# A nanobody against a lytic transglycosylase

How can a few loops grip a protein surface that mixes greasy side chains with charged ones? Burying nonpolar surface is generally favorable, but a polar group stripped of water needs a new partner. Our site, on a lytic transglycosylase from Burkholderiales, poses this problem across several helices and their adjoining loops. A structure prediction model supplies the structures, and every effect on binding is a computed judgment of the interface rather than a measurement.

Target sequence: MLGRWGLLLCLAALLEAAPAHAERNCWIEAGARYRIDPGLLYAIAQLESGLNPRALGRNRDGSRDVGLMQINSSHLPLLARYGIGEEQLYDPCVSIHVAAWLLAGNFQRMGHSWTAVGAYNAASPGKRSLYASKIYRQLDPQTAARLTGAIDGASSREAPQR

Starting nanobody: QVQLQESGGGLVQAGGSLRLSCAKSGRSSRIFGMGWFRQAPGKEREFVAAIIFAGGTTNYADSVKGRFTILRDKGMNTAYLQMNSLEPEDTAVYYCAAKTLPDIFSLEFAFWGQGTQVTVSS

Here is the predicted structure of the unmutated complex.
């Protein structure tokens, strides 16, 4: 009897620790809105926060990385013009849509490439390449298959390094 | 999805005031902002005012600045358009529109009300 109760508590804790299930429509919705594979957005969230919508990082320059997608606080002045403040960045769906919007901007500016994916996190070419490789390793097999032609076809010279 | 209902339209003399309201119904998608548009007979629909709920940021068409004020309810389900110093040129059908999260970075509004008539007589 006690073992069944302990098992239920463990399952409840796992469900609470993985709010990504409540966010499933937001991955597909943001992906469709910005033409980004939902699996790519999910891999970014996994790398950035371990899928923790309450995550908060602090950077040496005094900026913060907020929420599920680790949105940098330097974006707050621009986001405020759209009605998105720091508190809203802890909302998983807001975090996903903001991240997708920023990544789409990178694709627009830099081409549909792994360098643009790397620019989500890093400014320098070396750090961008490293970040892109980490994202690539987070991909599930189906997402990796979908992205192999789609991103490589846009910029084959920028394929992720292993 | 999002259902919007305008109210408060009607007939008013020039120089008068009206207050329009737009209410979102149900527990549908979260609204990040609302706007008002208007369409006079024979003219294209034009922007009037908009408000972003979280920050309270407002924007107005030049033709209504200083006369119209857009306001929001604390519950973030209702926007109001206070129209003062009304002129015959303000006569139009006034439409409410709402932004949800997928269109928050777009200039387009996803959901629209049915409209309410405002008529300003000389």
């Amino acid at each position: 009897m006690l073992g069944r109760w302990g098992l239920l508590l463990c399952l409840a804790a796992l469900l609470e620790a993985a709010p990504a299930h409540a966010e499933r429509n937001c991955w597909i919705e943001a992906g469709a809105r910005y033409r980004i594979d939902p699996g790519l957005l999910y891999a970014i969230a996994q790398l950035e926060s371990g899928l923790n919508p309450r995550a908060l990082g602090r950077n040496r320059d005094g900026s913060r990385d907020v929420g599920l997608m680790q949105i940098n606080s330097s974006h707050l002045p621009l986001l405020a013009r759209y009605g998105i403040g720091e508190e809203q960045l802890y909302d998983p769906c807001v975090s996903i849509h903001v991240a997708a919007w920023l990544l789409a901007g990178n694709f627009q500016r830099m081409g549909h490439s792994w360098t643009a994916v790397g620019a989500y996190n890093a400014a320098s070419p070396g750090k961008r390449s490293l970040y892109a490789s980490k994202i690539y390793r987070q991909l599930d097999p189906q997402t990796a298959a979908r992205l192999t032609g789609a991103i490589d076809g846009a910029s084959s010279r920028e394929a992720p390094q292993r | 999805q999002v259902q919007l209902q305008e109210s408060g339209g009607g007939l008013v003399q020039a120089g008068g005031s009206l207050r329009l309201s737009c209410a979102k119904s149900g527990r549908s998608s979260r609204i990040f902002g609302m706007g008002w548009f208007r369409q006079a007979p024979g003219k294209e629909r034009e922007f009037v005012a908009a408000i972003i709920f979280a920050g309270g940021t407002t924007n107005y068409a030049d033709s209504v600045k200083g006369r119209f004020t857009i306001l929001r309810d604390k519950g973030m389900n209702t926007a109001y358009l206070q129209m003062n110093s009304l002129e015959p040129e303000d006569t139009a059908v006034y439409y409410c529109a709402a932004k949800t999260l997928p269109d928050i970075f777009s200039l387009e509004f996803a959901f629209w009300g049915q409209g309410t008539q405002v008529t300003v007589s000389s």

Numbering runs sequentially along each chain, without an antibody scheme. Target residues are labelled as such, and all others belong to the nanobody. Each round alters the parent, the best design so far.

At the start, CDR3 lays Leu101, Ile104 and Phe105 on a largely hydrophobic patch. CDR2 touches target Gly83 and Gln88, while Arg30 of CDR1 forms a salt bridge with target Asp91.

## CDR3 and the flanking loops

Round 1 puts asparagine in place of Asp103 in CDR3, and computed binding goes down sharply. The aspartate only grazes target Arg33, yet the variant cannot be placed reliably on the target. Asparagine keeps the shape and removes the charge, so attraction to the arginine or support for the loop may be lost. So light a contact does not explain the size of the effect.

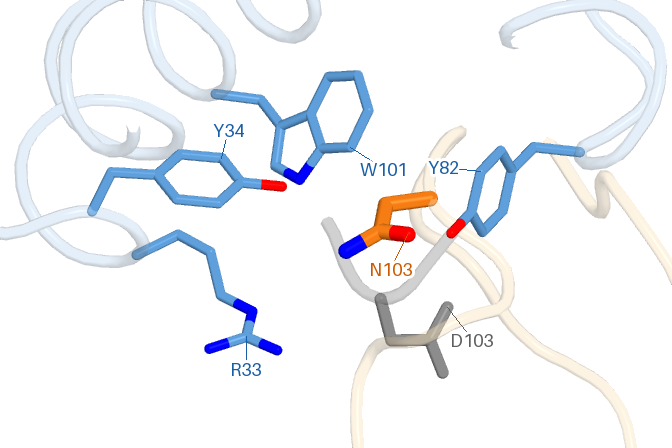
Asparagine in place of Asp103, overlaid on the parent's pose near target Arg33, Tyr34, Tyr82 and Trp101, with the old side chain gray, the new one orange and target residues blue. Each close-up shows one of several predicted models, with close polar atoms joined by dashes; only those that persist from model to model count as bonds in the text.

Round 2 combines leucine in place of Phe32 in CDR1 with arginine in place of Gly55 in CDR2, and the predicted effect is strongly negative. In the parent, Phe32 brushes target Val94 and Gly55 brushes target Gly83. The variant has no dependable pose. One replacement removes an aromatic ring and the other adds bulk and charge, and this round cannot separate their effects.

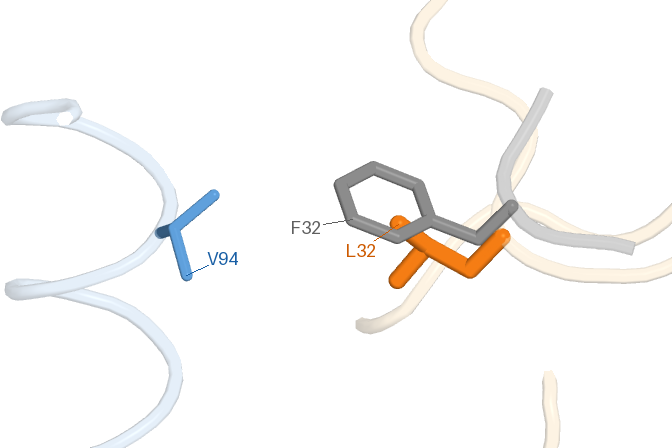
Leucine in place of Phe32, overlaid on the parent's pose beside target Val94.

With glycine in place of Phe105 in CDR3, round 3 is predicted to bind far worse. The ring normally nestles among target Leu79, Tyr82, Ile84, Val98 and Trp101, and without it no convincing complex emerges. Glycine presumably leaves this hydrophobic pocket empty and loosens the loop as well.

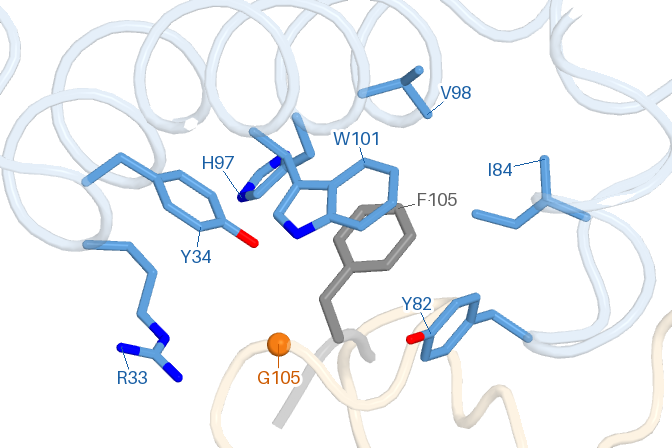
Glycine in place of Phe105, overlaid on the parent's pose among target Tyr82, Ile84, Val98 and Trp101.

Round 4 introduces phenylalanine in place of Leu101 and lysine in place of Pro102, both in CDR3, and computed binding goes up greatly. Phe101 covers the same target residues as leucine: Cys93, Val94 and His97. Lys102 keeps the backbone hydrogen bond to target Arg33 but lacks proline's contact with target Glu29.

The pose also shifts. Ile52 reaches target Gln88, Ala54 meets target Asp91 and Thr57 hydrogen-bonds to target Glu87, while Phe105 leaves target Leu79. The gain may come from this reseating, though neither replacement can yet take the credit. Both pass into the new parent.

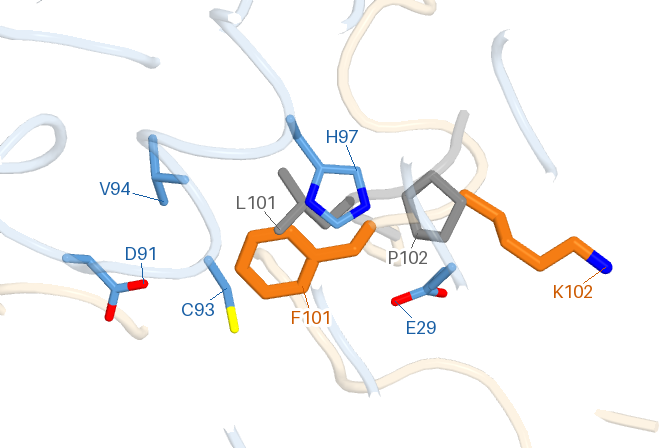
Phenylalanine in place of Leu101 and lysine in place of Pro102, with target Glu29, Cys93, Val94 and His97.

## The hydrophobic patch around target Val94

In round 5, aspartate in place of Phe32 has a large negative predicted effect. In this parent the CDR1 ring rests against target Ile84 and Val94, whereas the variant finds no reliable pose. A short carboxylate covers little of that surface and is costly to remove from water, which probably accounts for the loss.

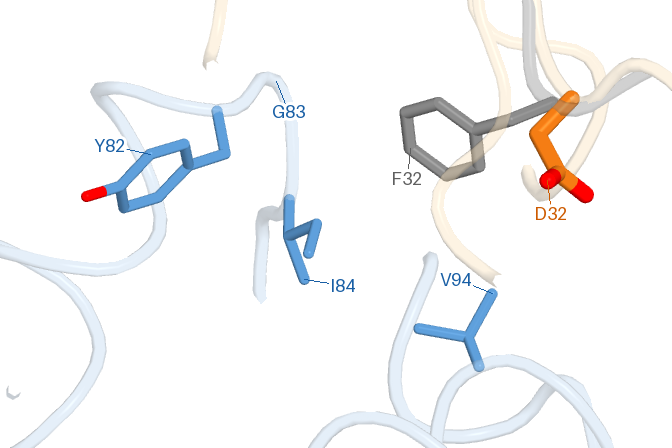
Aspartate in place of Phe32, overlaid on the parent's pose near target Ile84 and Val94.

Round 6 puts leucine back in place of Phe101, and the design is predicted to bind better. Either side chain contacts target Cys93, Val94 and His97, but with leucine, Phe32 reaches target Gln88 and Phe105 regains target Leu79 while giving up target His97. The smaller side chain may let its neighbors settle more comfortably.

This design becomes the parent. It differs from the start only by lysine in place of Pro102, so that replacement is enough to produce the large predicted gain.

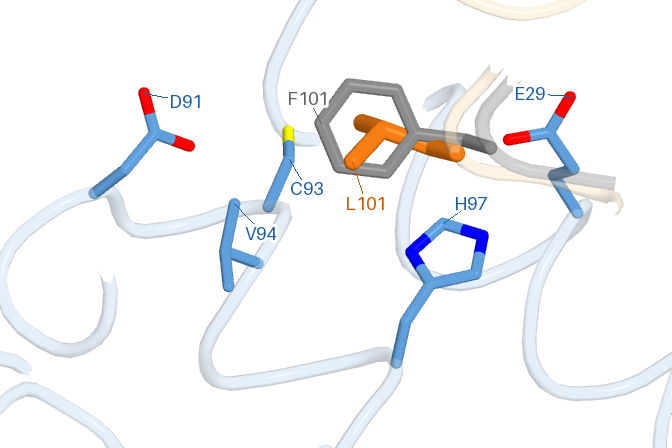
Leucine in place of Phe101, beside target Cys93, Val94 and His97.

Round 7 pairs proline in place of Ser29 in CDR1 with tyrosine in place of Phe105, and computed binding falls steeply. The parent's Ser29 hydrogen-bonds to target Glu29 and its Phe105 fills the pocket, but the variant's placement is uncertain. Proline cannot donate that bond, and tyrosine brings a hydroxyl into mostly nonpolar surroundings. Either could be responsible.

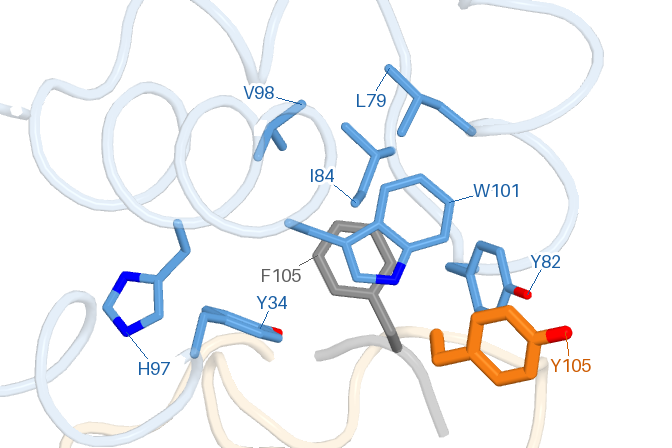
Tyrosine in place of Phe105, overlaid on the parent's pose among target Leu79, Tyr82, Ile84, Val98 and Trp101.

Round 8 takes valine in place of Ile104 together with tyrosine in place of Phe105, and it too is predicted to bind far worse. No trustworthy pose results. Valine shortens a CDR3 side chain that lies against target Ile84, which could weaken the packing. Tyrosine is common to this round and the previous one, making it a suspect, although it is not tested alone.

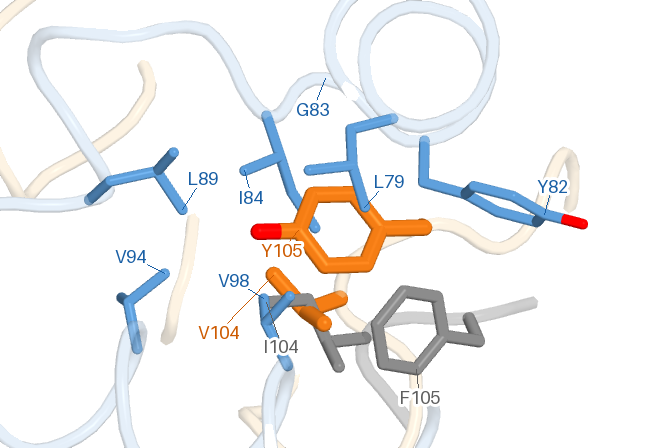
Valine in place of Ile104 and tyrosine in place of Phe105, overlaid on the parent's pose near target Tyr82, Ile84, Val94 and Val98.

## The polar rim and nearby loop positions

For round 9, lysine in place of Ser29, the predicted effect is negative. A positive charge might seem suited to target Glu29, yet the lysine makes no lasting contact and serine's hydrogen bond disappears. A new bond from Lys99 in CDR3 to the backbone of target Tyr82 does not make up the difference. A short hydroxyl probably fits this spacing better than a long, mobile amine.

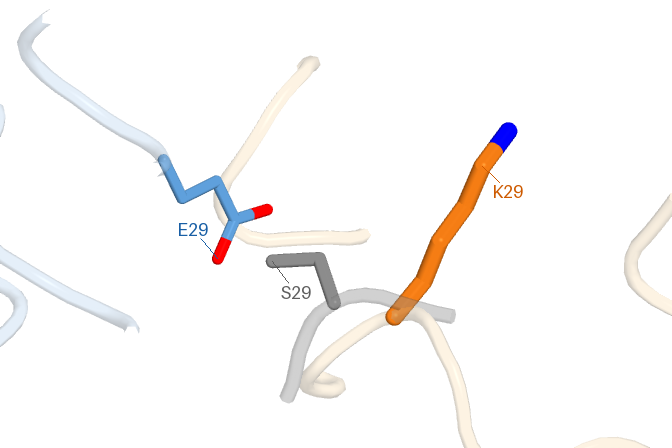
Lysine in place of Ser29, near target Glu29.

Round 10 tries arginine in place of Thr57 in CDR2, and computed binding is about the same. Arginine preserves threonine's hydrogen bond to target Gln88 and adds one to the backbone of target Gly83 as the pose shifts. The added bond may only repay the cost of ordering a flexible side chain. The parent keeps threonine.

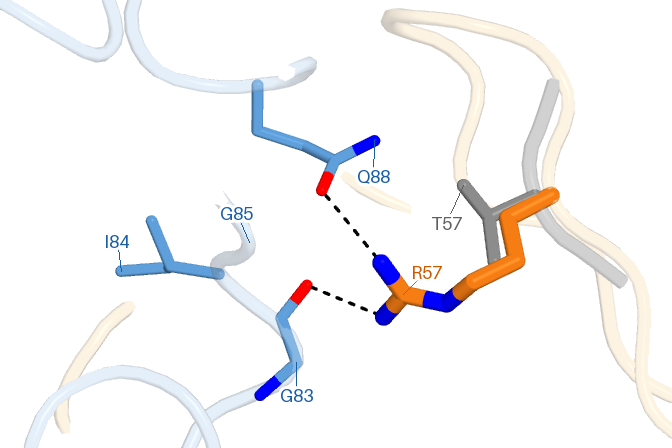
Arginine in place of Thr57, near target Gly83 and Gln88.

Round 11 brings glycine in place of Ser28 in CDR1 and proline in place of Ala110 in CDR3, and computed binding goes up. Neither position holds a persistent target contact before or after, although Lys99 gains the hydrogen bond to the backbone of target Tyr82. Glycine widens the choice of backbone angles and proline narrows it, so the benefit may arise through loop shape. Their separate contributions are unknown, and both are carried forward.

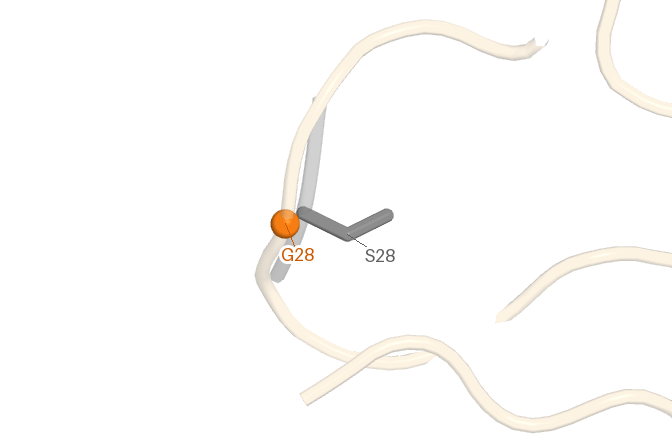
Glycine in place of Ser28, with no target residue close enough to be drawn.

Glutamine in place of Thr57, in round 12, leaves predicted binding essentially unchanged. The amide hydrogen-bonds to target Glu87 as well as to threonine's partner, target Gln88. At a polar edge, such a bond may simply replace one to water. The parent stands.

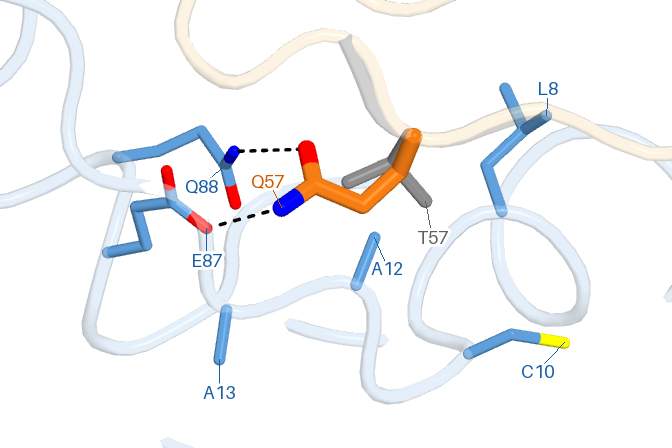
Glutamine in place of Thr57, with the old binder overlaid on the new pose near target Glu87 and Gln88.

Round 13 tests arginine in place of Gly55 alone, and the predicted effect is strongly negative. Glycine lightly touches target Glu87 and Gln88. Arginine leans on target Glu87, but Leu101 loses contact with target Val94. A large side chain in this CDR2 turn may disturb the seating of the hydrophobic core. The replacement could also account for round 2, which leaves leucine at position 32 unjudged.

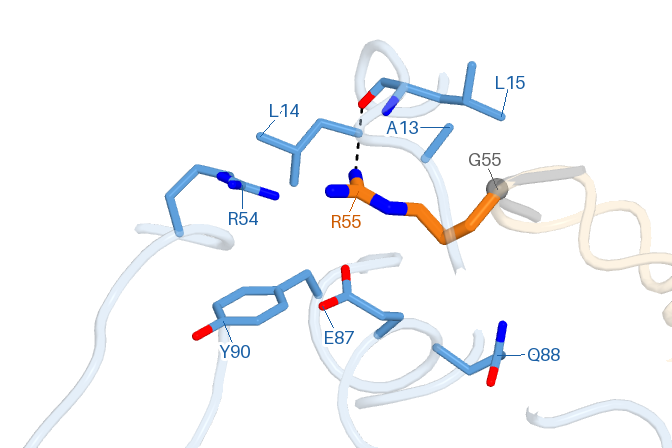
Arginine in place of Gly55, with the old binder overlaid on the new pose near target Arg54, Glu87, Gln88 and Tyr90.

With asparagine in place of Thr57, round 14 shows no appreciable change in computed binding, and threonine stays. Both side chains hydrogen-bond to target Gln88. Every residue tried here keeps that partner, suggesting that hydrogen bonding matters more at this position than length or charge.

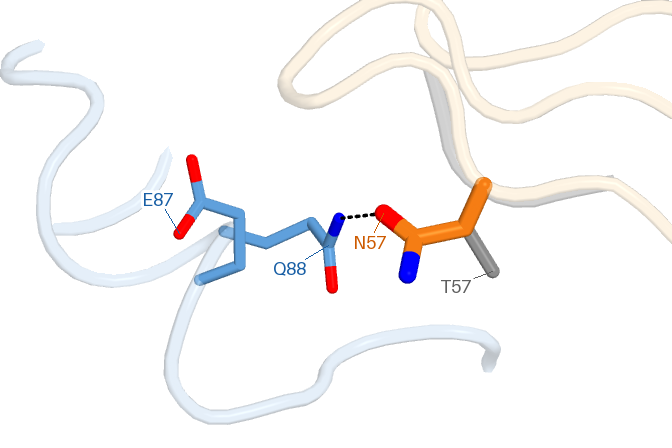
Asparagine in place of Thr57, beside target Glu87 and Gln88.

## Target Glu29 and the aromatic pocket

Round 15 has arginine in place of Ser29 and leucine in place of Ser106 in CDR3, and it is predicted to bind worse. Like lysine, arginine gives up the bond to target Glu29 and finds no stable substitute. Leucine merely skims target Tyr82, as serine does. Lys99 also loses its bond to that tyrosine's backbone, and Phe105 loses its contact with target Tyr34. The echo of round 9 points toward position 29, but leucine may contribute.

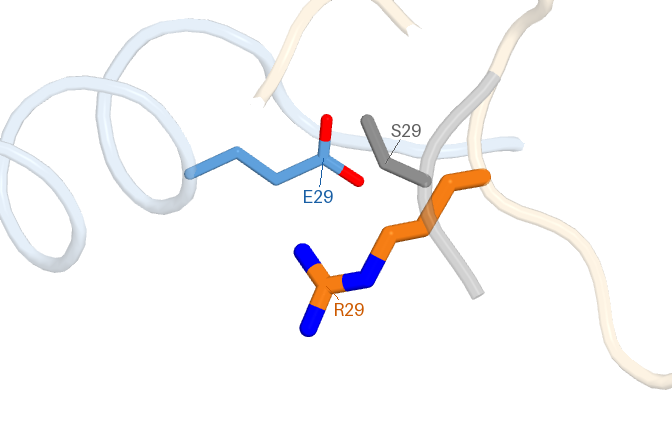
Arginine in place of Ser29, near target Glu29.

Round 16 joins lysine in place of Phe32 with methionine in place of Phe105, and computed binding goes down sharply. In the parent, Phe32 spreads over target Gly83, Ile84, Gln88 and Val94, while Phe105 occupies its pocket. The variant yields no reliable pose. Lysine brings charge to a largely nonpolar surface, and methionine, though hydrophobic, lacks a flat, rigid ring. The loss cannot be divided between them.

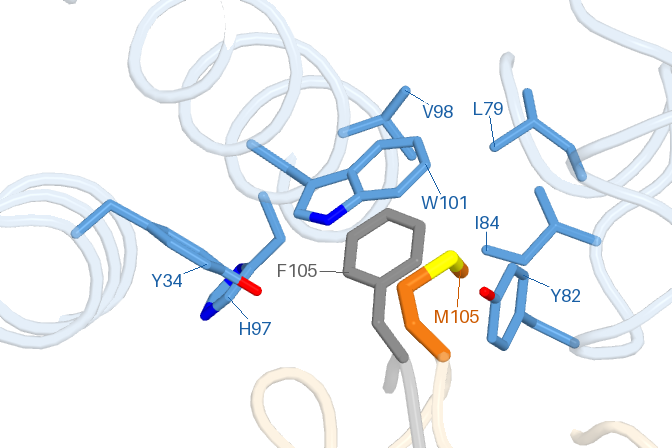
Methionine in place of Phe105, overlaid on the parent's pose among target Tyr34, Leu79, Tyr82, Ile84, Val98 and Trp101.

## What this target wants

The best design comes from round 11, with glycine in place of Ser28, lysine in place of Pro102 and proline in place of Ala110. It is predicted to bind far better than the start, and its interface is modelled with confidence.

Final nanobody: QVQLQESGGGLVQAGGSLRLSCAKSGRGSRIFGMGWFRQAPGKEREFVAAIIFAGGTTNYADSVKGRFTILRDKGMNTAYLQMNSLEPEDTAVYYCAAKTLKDIFSLEFPFWGQGTQVTVSS

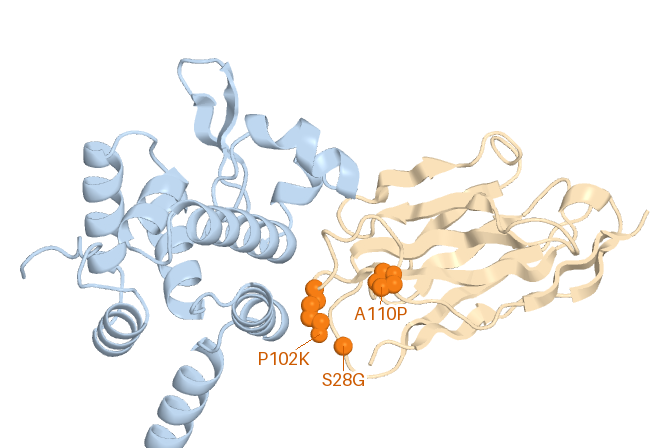
The whole final complex, with the target pale blue, the nanobody pale orange and the side chains that differ from the start as orange spheres.

The predictions favor a hydrophobic core with phenylalanine at 105, in the pocket of target Tyr34, Leu79, Tyr82, Ile84, Val98 and Trp101, and at 32, over target Ile84 and Val94. Leucine is preferred to phenylalanine at 101. Ile104 and Leu107 extend this surface, though neither is tested alone.

Beside the core, the predictions favor aspartate at 103 and lysine over proline at 102. In the final model, Lys102 lies along target Glu29 and Arg33 and hydrogen-bonds to the latter through the backbone. At the rim, they favor a small hydrogen-bond donor at 29 and glycine at 55, while position 57 accepts varied polar partners for target Gln88. Arg30 retains its salt bridge to target Asp91, and the pairing of Gly28 with Pro110 appears to help indirectly.

The changes to avoid, on these predictions, are emptying the Phe105 pocket, putting charge at 32, neutralizing Asp103, and placing long basic side chains at 29 or 55 simply because a target glutamate is nearby.